# Fitting a nanobody to a DUF6673 protein

The target, a DUF6673 domain-containing protein from Lachnospiraceae, poses a problem of mixed chemistry. Its largely helical site sets hydrophobic side chains among charged and polar ones, so a binder has to cover the former without stranding the latter. The structures and binding effects described here are plausible, but all are computed rather than measured.

Target sequence: MVIHGICLDFALYNADKDTKEKYFRELEKMQHLLKNVPHGNEQEKNKYLCDSIKQMFDSIFGEGAGVEVCGEENDLLLHMDAYEQLVNEQIRQQEQYNGIMERLGSMRKRK

Starting nanobody: DVQLVESGGGLVQPGGSLRLSCAASESIFRPLIVAWYRQGPGEQRELVAVIFGPDFITYADSVKGRFTISRDNAKNMVYLLMSNLRPEDTAVYYCNRGRRPPWGQGTQVTVSS

The two are predicted to dock like this:
């Protein structure tokens, strides 16, 4: 997939078990963060979110991926957009996987 | 895709309250960025408040404690409740998917005695 011109290898259902668990763990960690934003002024909250999104990208795609996708500045909407695109791709891959499993289930029934 | 339409602007006295509405034309997908911006006379458009996903909310320092952004997914609505309004809050207010054009027509808020 491509986010902000950066090519990322996001294969949720082709990863080994440990890698797949890391993907879901990092995505769940972001959901928790979005529900439990630390107390602080708006600049501190925005920086915390930007750093957390970069750290998520680094964890999933390798060190430096966050800065490549989102830049070094605390551009809040740019970071949110990158995260939104990743979540949308995760949803798309889940739907594609479910469709494949439904077809395979139908094929087994014809046996 | 999702079209956003602003409404609820008007003339209000200093210290007054006003609620702006941002209506989505169809079902809201997750995650969804919705941001309120404003543009005063002769000024650049500035970010006022953002709601992202279910519960991440952030405000410009100039409005924090006075403005509240909220979301009603069942009605496909995002609201900006503005309280303790000041003359410097006078602007055209826009809601947007948090990035760039197309911008809506906006809704005028005027705070004057």
């Amino acid at each position: 997939m491509v986010i902000h011109g950066i090519c990322l290898d996001f294969a949720l259902y082709n990863a080994d078990k440990d890698t797949k668990e890391k993907y879901f763990r990092e995505l769940e960690k972001m959901q928790h963060l979005l529900k439990n934003v630390p107390h602080g002024n708006e600049q501190e909250k925005n920086k915390y979110l930007c750093d957390s999104i970069k750290q998520m990208f680094d964890s999933i795609f390798g060190e430096g991926a966050g800065v490549e996708v989102c830049g070094e500045e605390n551009d809040l909407l740019l970071h949110m957009d990158a995260y939104e695109q990743l979540v949308n791709e995760q949803i798309r891959q889940q739907e594609q996987y479910n469709g494949i499993m439904e077809r395979l289930g139908s094929m087994r029934k014809r046996k | 895709d999702v079209q956003l339409v602003e409404s609820g602007g008007g003339l209000v006295q200093p210290g007054g309250s006003l609620r702006l509405s941002c209506a989505a034309s169809e079902s809201i997908f997750r995650p969804l960025i919705v941001a309120w911006y404003r543009q005063g006379p002769g000024e650049q458009r500035e970010l006022v408040a953002v709601i992202f996903g279910p519960d991440f909310i952030t405000y410009a320092d100039s409005v924090k404690g006075r403005f509240t952004i909220s979301r009603d997914n069942a009605k496909n609505m995002v609201y900006l409740l503005m309280s303790n309004l000041r003359p410097e809050d006078t602007a055209v207010y826009y809601c947007n998917r948090g990035r760039r054009p197309p911008w809506g027509q906006g809704t005028q808020v005027t705070v004057s005695s």

Residues are numbered sequentially along each chain, not by an antibody scheme. Every edit is to the binder, and each design is compared with the working design, the best so far.

## 1. D55E

Problem: Binder Asp55, in CDR2, rests against target Lys35. What is the predicted verdict on D55E: tighter, looser or the same binding?

Solution: About the same, so the working design stands. Glu55 still meets target Lys35, and binder Arg30 picks up target Ile91. Lengthening the acid appears to add little.

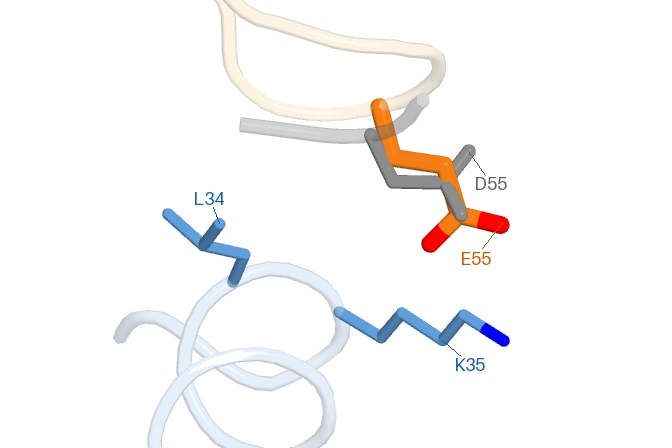
D55E near target Leu34 and Lys35, with the old side chain gray, the new one orange and target residues blue. Here and below, any dashes link polar atoms that lie close in one sampled model; some don't hold up in repeat predictions, and the text doesn't count them.

## 2. L32P+I33N

Problem: In CDR1, binder Leu32 grazes target Glu84, while Ile33 lies against target Met80 and Asp81. Does L32P+I33N compromise predicted binding?

Solution: Yes, severely, and no reliable pose emerges. Proline removes a backbone NH and asparagine puts a polar group beside methionine; either could be responsible.

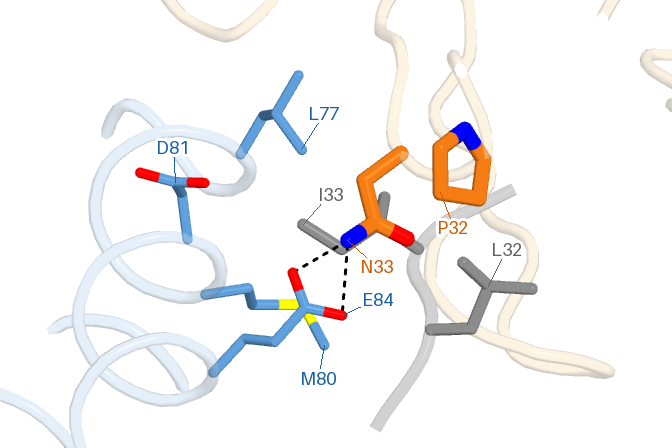
L32P+I33N near target Met80, Asp81 and Glu84.

## 3. R97Y+R99L

Problem: In CDR3, binder Arg97 forms a salt bridge with target Glu84, and Arg99 has no steady partner. Is R97Y+R99L predicted to be the better binder?

Solution: No, it is predicted worse, and its placement is uncertain. Removing positive charge near an acidic surface is a plausible cause, though the edits cannot be separated.

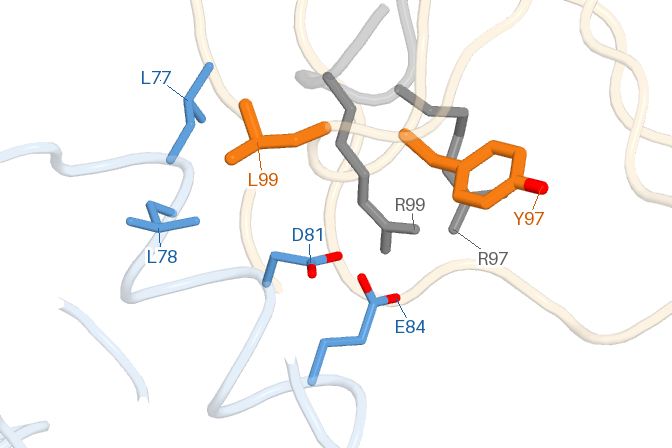
R97Y+R99L near target Leu77, Asp81 and Glu84.

## 4. G98E+R99N

Problem: Binder Gly98, in CDR3, only brushes target Leu77, and Arg99 makes no lasting contact. With G98E+R99N, would predicted binding get stronger?

Solution: No, it would weaken sharply, leaving no trustworthy pose. The pair makes the loop more negative near target acids, and replacing glycine may also strain it.

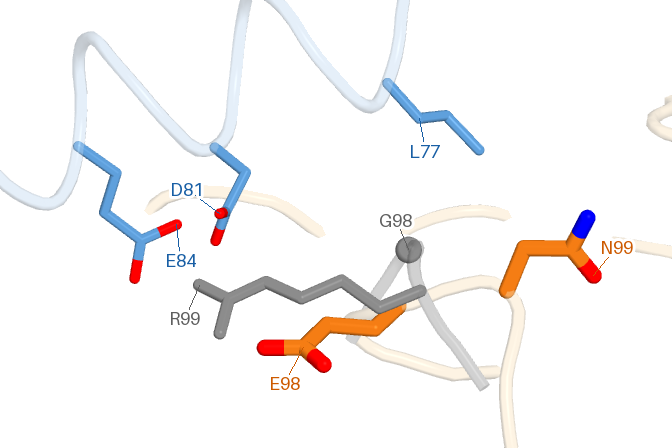
G98E+R99N laid onto the earlier design's pose, near target Leu77, Asp81 and Glu84.

## 5. I33V+I57L

Problem: Binder Ile33 touches target Met80 and Asp81, while the backbone of Ile57, in CDR2, hydrogen-bonds to target Lys45. Is I33V+I57L likely to harm binding?

Solution: No, it is predicted to help, and this becomes the working design. Val33 keeps target Met80 but leaves Asp81; Leu57 retains the backbone bond. Withdrawing a hydrophobic group from an acid may help, but neither edit is tested alone.

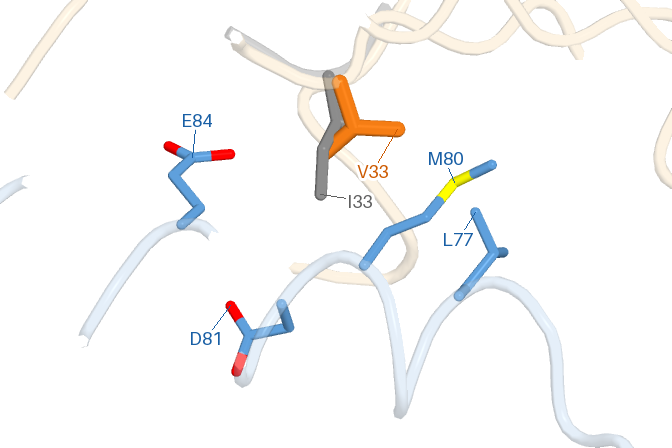
I33V near target Met80 and Asp81.

## 6. F52L

Problem: Binder Phe52, in CDR2, nestles among target Leu34, Leu49, Met80 and Tyr83. Would F52L be worth keeping for binding?

Solution: No, predicted binding declines steeply, and the complex cannot be modelled with confidence. Leucine is hydrophobic too, but probably cannot fill the space as a flat ring does.

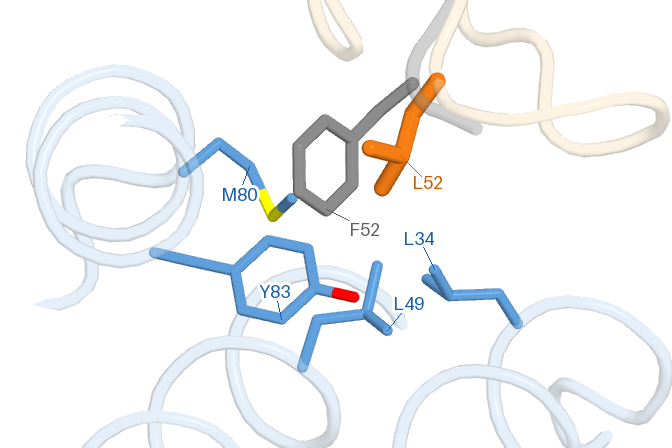
F52L among target Leu34, Leu49, Met80 and Tyr83.

## 7. R97S

Problem: Binder Arg97 pairs with target Glu84. Is binding with R97S predicted to be tighter, looser or the same?

Solution: Much looser. Ser97 makes no steady target contact. This lone edit suggests that arginine's reach and charge matter, consistent with the loss in design 3.

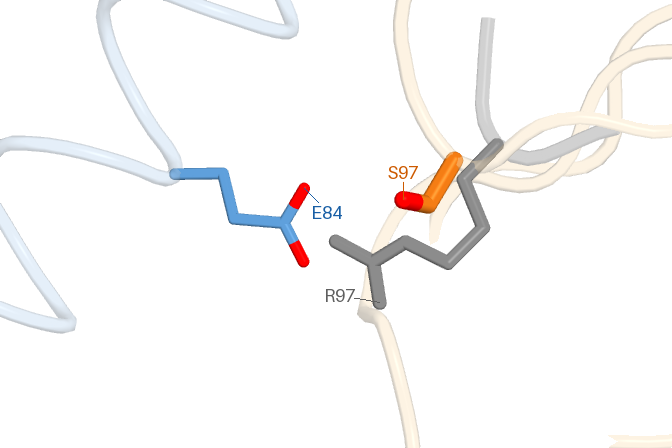
R97S beside target Glu84.

## 8. F52A

Problem: The ring of binder Phe52 contacts target Leu34, Leu49, Met80 and Tyr83. Does F52A compromise predicted binding?

Solution: Yes, badly, with no dependable pose. A methyl group presumably leaves most of this hydrophobic patch uncovered.

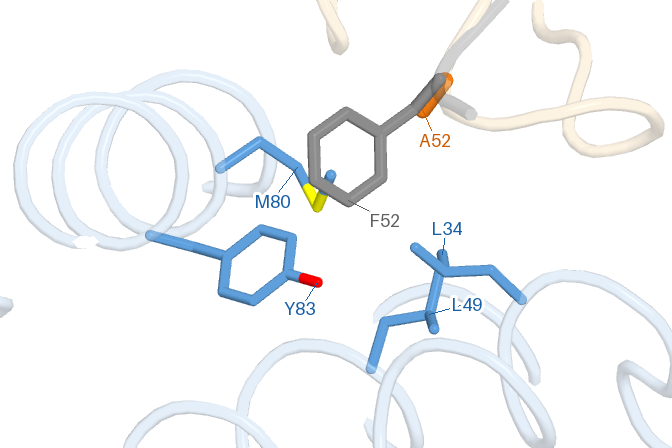
F52A among target Leu34, Leu49, Met80 and Tyr83.

## 9. D55W+R99W

Problem: In the working design, binder Asp55 skims target Leu34, Lys35 and Val37, and Arg99 now forms a salt bridge with target Asp75. Is D55W+R99W predicted to be the better binder?

Solution: No, it is predicted far worse, and its docking is unresolved. Bulky rings replace charges that complement nearby target residues, so either crowding or lost attraction could explain it.

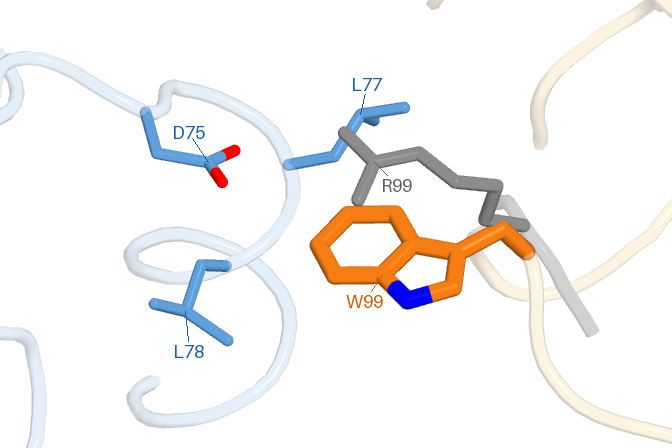
R99W near target Asp75, Leu77 and Leu78.

## 10. F56Q+Y59H

Problem: In CDR2, binder Phe56 sits against target Leu34, Val37, Lys45, Leu49 and Met80, while the Tyr59 backbone bonds to target Glu42. Would F56Q+Y59H strengthen predicted binding?

Solution: No, it would weaken greatly, and no convincing pose remains. Polar glutamine seems ill suited to those mostly hydrophobic surroundings, although Y59H may contribute.

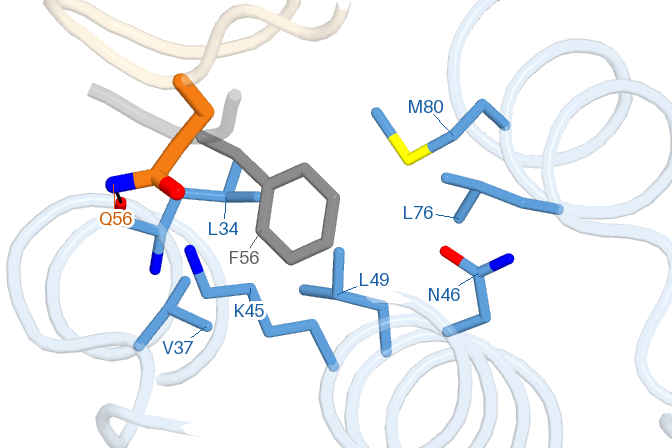
F56Q near target Leu34, Val37, Lys45, Leu49 and Met80.

## 11. L32R+F52W

Problem: Binder Leu32 leans on target Glu84, and Phe52 occupies the patch around target Met80. Is L32R+F52W likely to harm binding?

Solution: Yes, it is predicted to be very harmful, with the binding geometry left in doubt. Arginine might pair with the acid, but both replacements are larger and may not fit.

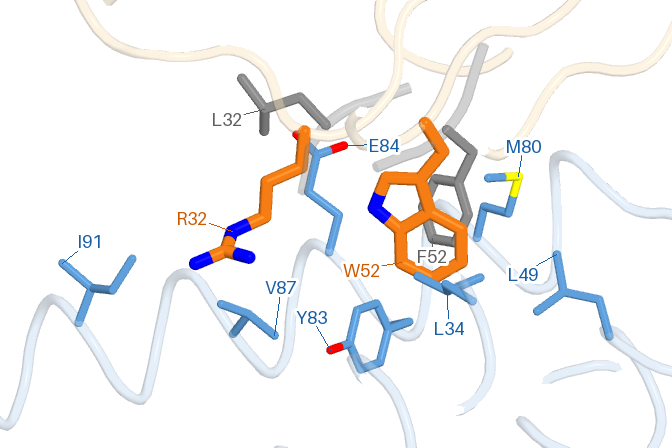
L32R+F52W near target Leu34, Met80, Tyr83 and Glu84.

## 12. P31M

Problem: Binder Pro31, in CDR1, lies against target Tyr83. Would P31M be worth keeping for binding?

Solution: Yes, predicted binding improves greatly, making this the working design. Met31 itself only grazes target Glu84, but binder Arg30 gains a backbone hydrogen bond to target Asn88 and packs against Asn88 and Ile91. Removing proline's constraint probably lets the loop settle along the helix.

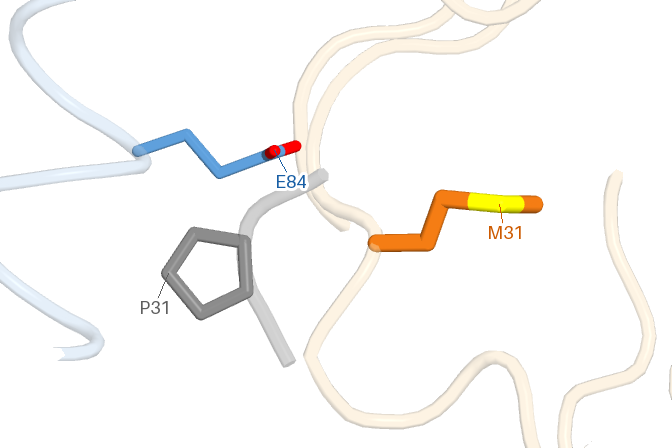
P31M near target Glu84, with the old binder laid onto the new pose.

## 13. F52W+T58H

Problem: Binder Phe52 covers the hydrophobic patch, while Thr58, also in CDR2, hydrogen-bonds to target Glu42 and Asn46. Is binding with F52W+T58H predicted to be tighter, looser or the same?

Solution: Far looser, without a credible pose. Tryptophan features in design 11 too, which hints that it is oversized, but losing threonine's hydroxyl could also be costly.

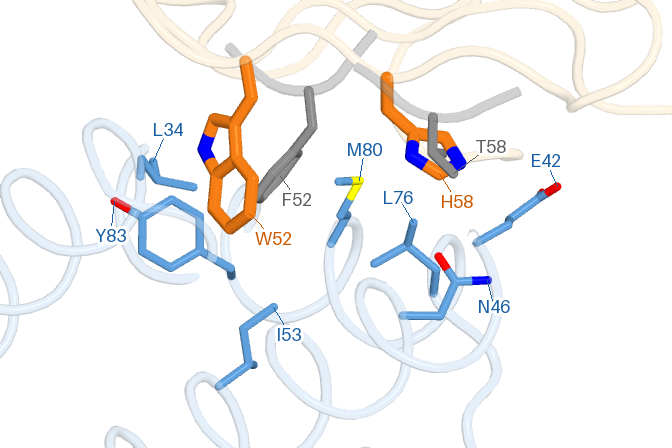
F52W+T58H near target Leu34, Glu42, Asn46, Met80 and Tyr83.

## 14. F52Y

Problem: Binder Phe52 meets target Leu34, Leu49, Met80 and Tyr83. Does adding a hydroxyl with F52Y compromise predicted binding?

Solution: Yes, plainly, and the pose shifts. Tyr52 lies against target Leu76, Leu77 and Met80. Binder Phe29 and Phe56 gain contacts, but Val50 loses target Met80, and Arg30 loses its packing on target Asn88 and a salt bridge to Glu95. The original niche apparently accommodates a hydroxyl poorly.

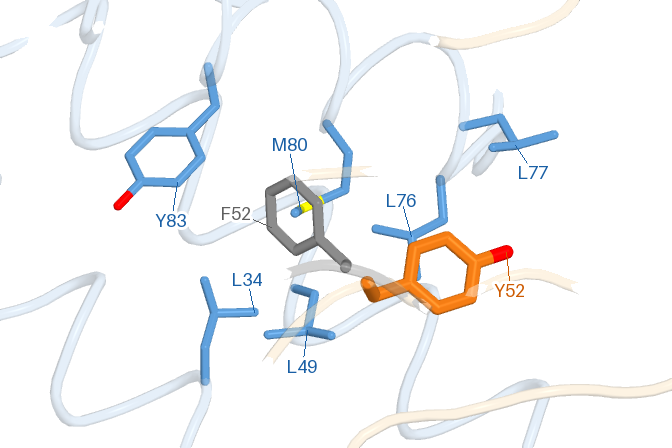
F52Y near target Leu34, Leu49, Leu76, Leu77, Met80 and Tyr83.

## 15. L32H

Problem: Binder Leu32 now packs against target Tyr83 and Glu84, with a backbone hydrogen bond to Glu84. Is L32H predicted to be the better binder?

Solution: No, it is predicted worse. His32 keeps these contacts and adds target Val87, so contacts alone do not explain the loss. A polar ring may suit this spot less well than leucine.

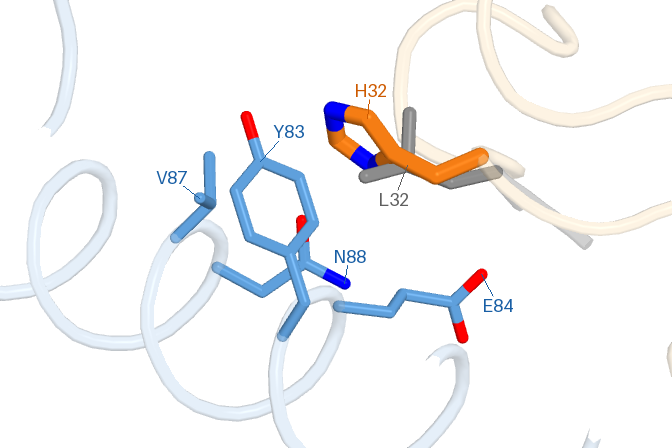
L32H near target Tyr83, Glu84 and Val87.

## 16. R30L+D55L

Problem: Binder Arg30, in CDR1, packs against target Asn88 and Ile91, bonds to Asn88 through its backbone and pairs with Glu95. Binder Asp55 touches target Lys35. Would R30L+D55L strengthen predicted binding?

Solution: No, it would weaken. Leu30 keeps only the backbone bond, while Leu55 still touches target Lys35. The lost salt bridge and packing are likely causes, though D55L also removes a charge.

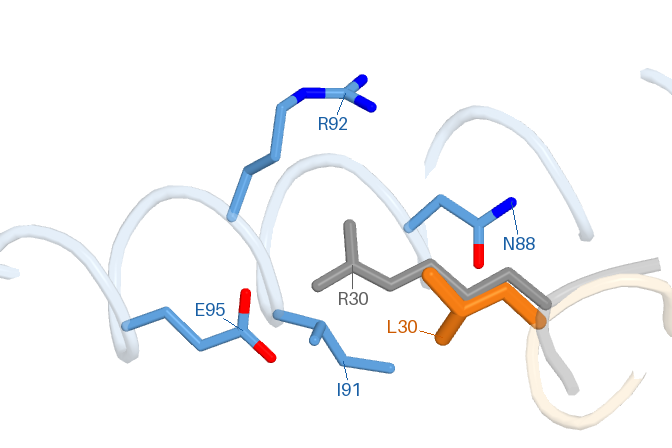
R30L near target Asn88, Ile91 and Glu95.

## 17. L32N

Problem: Binder Leu32 rests on target Tyr83 and Glu84 and bonds to the latter through its backbone. Is L32N likely to harm binding?

Solution: Yes, the predicted harm is large. Asn32 retains only target Tyr83, and binder Arg30 lets go of target Asn88. Together with L32H, this suggests that leucine's hydrophobic bulk helps seat the loop.

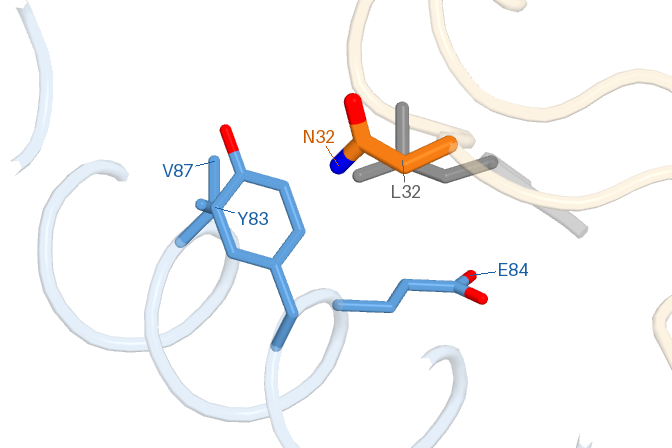
L32N near target Tyr83, Glu84 and Val87.

## 18. F52I

Problem: Binder Phe52 spans target Leu34, Leu49, Met80 and Tyr83. Would F52I be worth keeping for binding?

Solution: No, predicted binding falls sharply. Ile52 touches target Leu34, Leu76 and Met80 but misses Leu49 and Tyr83. Binder Leu32 gains target Met80, while Arg30 loses target Asn88 and Ile91. A poor fit here seems to disturb CDR1 as well.

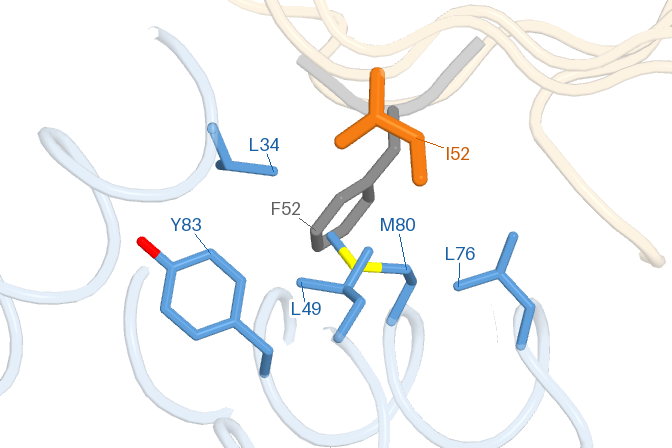
F52I near target Leu34, Leu49, Leu76, Met80 and Tyr83.

## 19. V34L+P54E

Problem: Neither binder Val34, in CDR1, nor Pro54, in CDR2, steadily touches the target in the working design. Is binding with V34L+P54E predicted to be tighter, looser or the same?

Solution: Tighter, and both edits are kept. Neither new residue makes steady target contact, so contacts do not explain the gain. Altered internal packing or loop shape is possible.

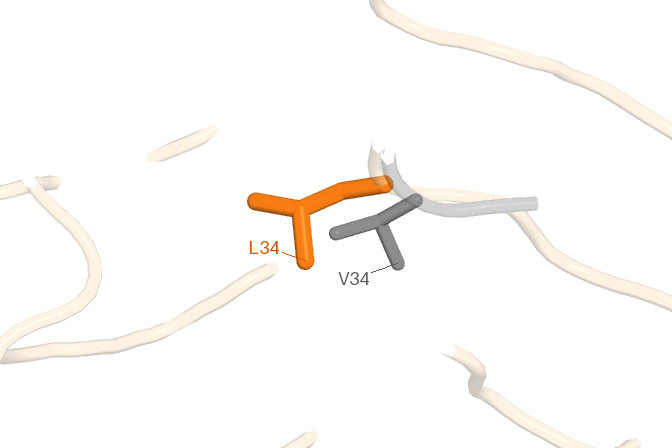
V34L, with no target residue close enough to be drawn.

## What this target wants from a binder

Design 19 is the best overall, carrying P31M+I33V+V34L+P54E+I57L. It is predicted to bind far better than the start, with a confidently modelled interface.

Final nanobody: DVQLVESGGGLVQPGGSLRLSCAASESIFRMLVLAWYRQGPGEQRELVAVIFGEDFLTYADSVKGRFTISRDNAKNMVYLLMSNLRPEDTAVYYCNRGRRPPWGQGTQVTVSS

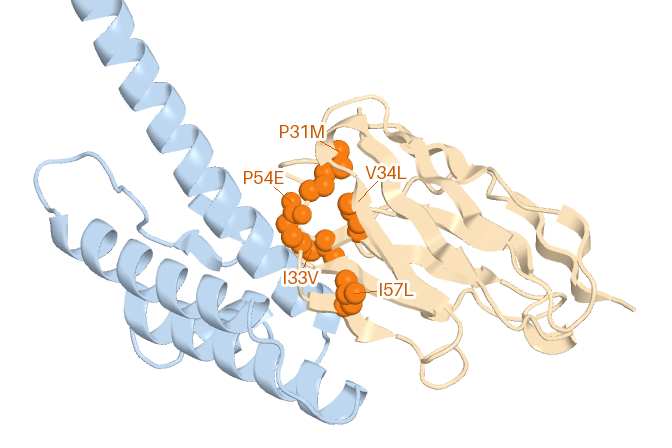
The final complex, with the target pale blue, the binder pale orange and side chains that differ from the start as orange spheres.

The predictions favor a closely fitted hydrophobic center. Binder Phe52 meets target Leu34, Leu49, Ile53, Met80 and Tyr83, and every design replacing it fares worse, whether with a smaller, branched or larger residue. Binder Phe56, Val33 and Val50 join it around target Met80.

In CDR1, they favor methionine over proline at binder position 31 and hydrophobic leucine at 32. The backbones of binder Leu32 and Val33 bond to target Glu84, while Arg30 reaches target Asn88, Ile91 and Glu95.

Around the center, they favor complementary polar groups. Binder Arg97 pairs with target Glu84, Arg99 with Asp75, and Arg100 with Asp81 and Glu84; only Arg97 is tested alone. Binder Thr58 hydrogen-bonds to target Glu42 and Asn46, and Glu42 also engages the binder's Tyr59 backbone and Lys64. Binder position 55 accepts either acid.

The predictions argue against reshaping Phe52, putting polar side chains at binder position 32 or stripping positive charge from CDR3.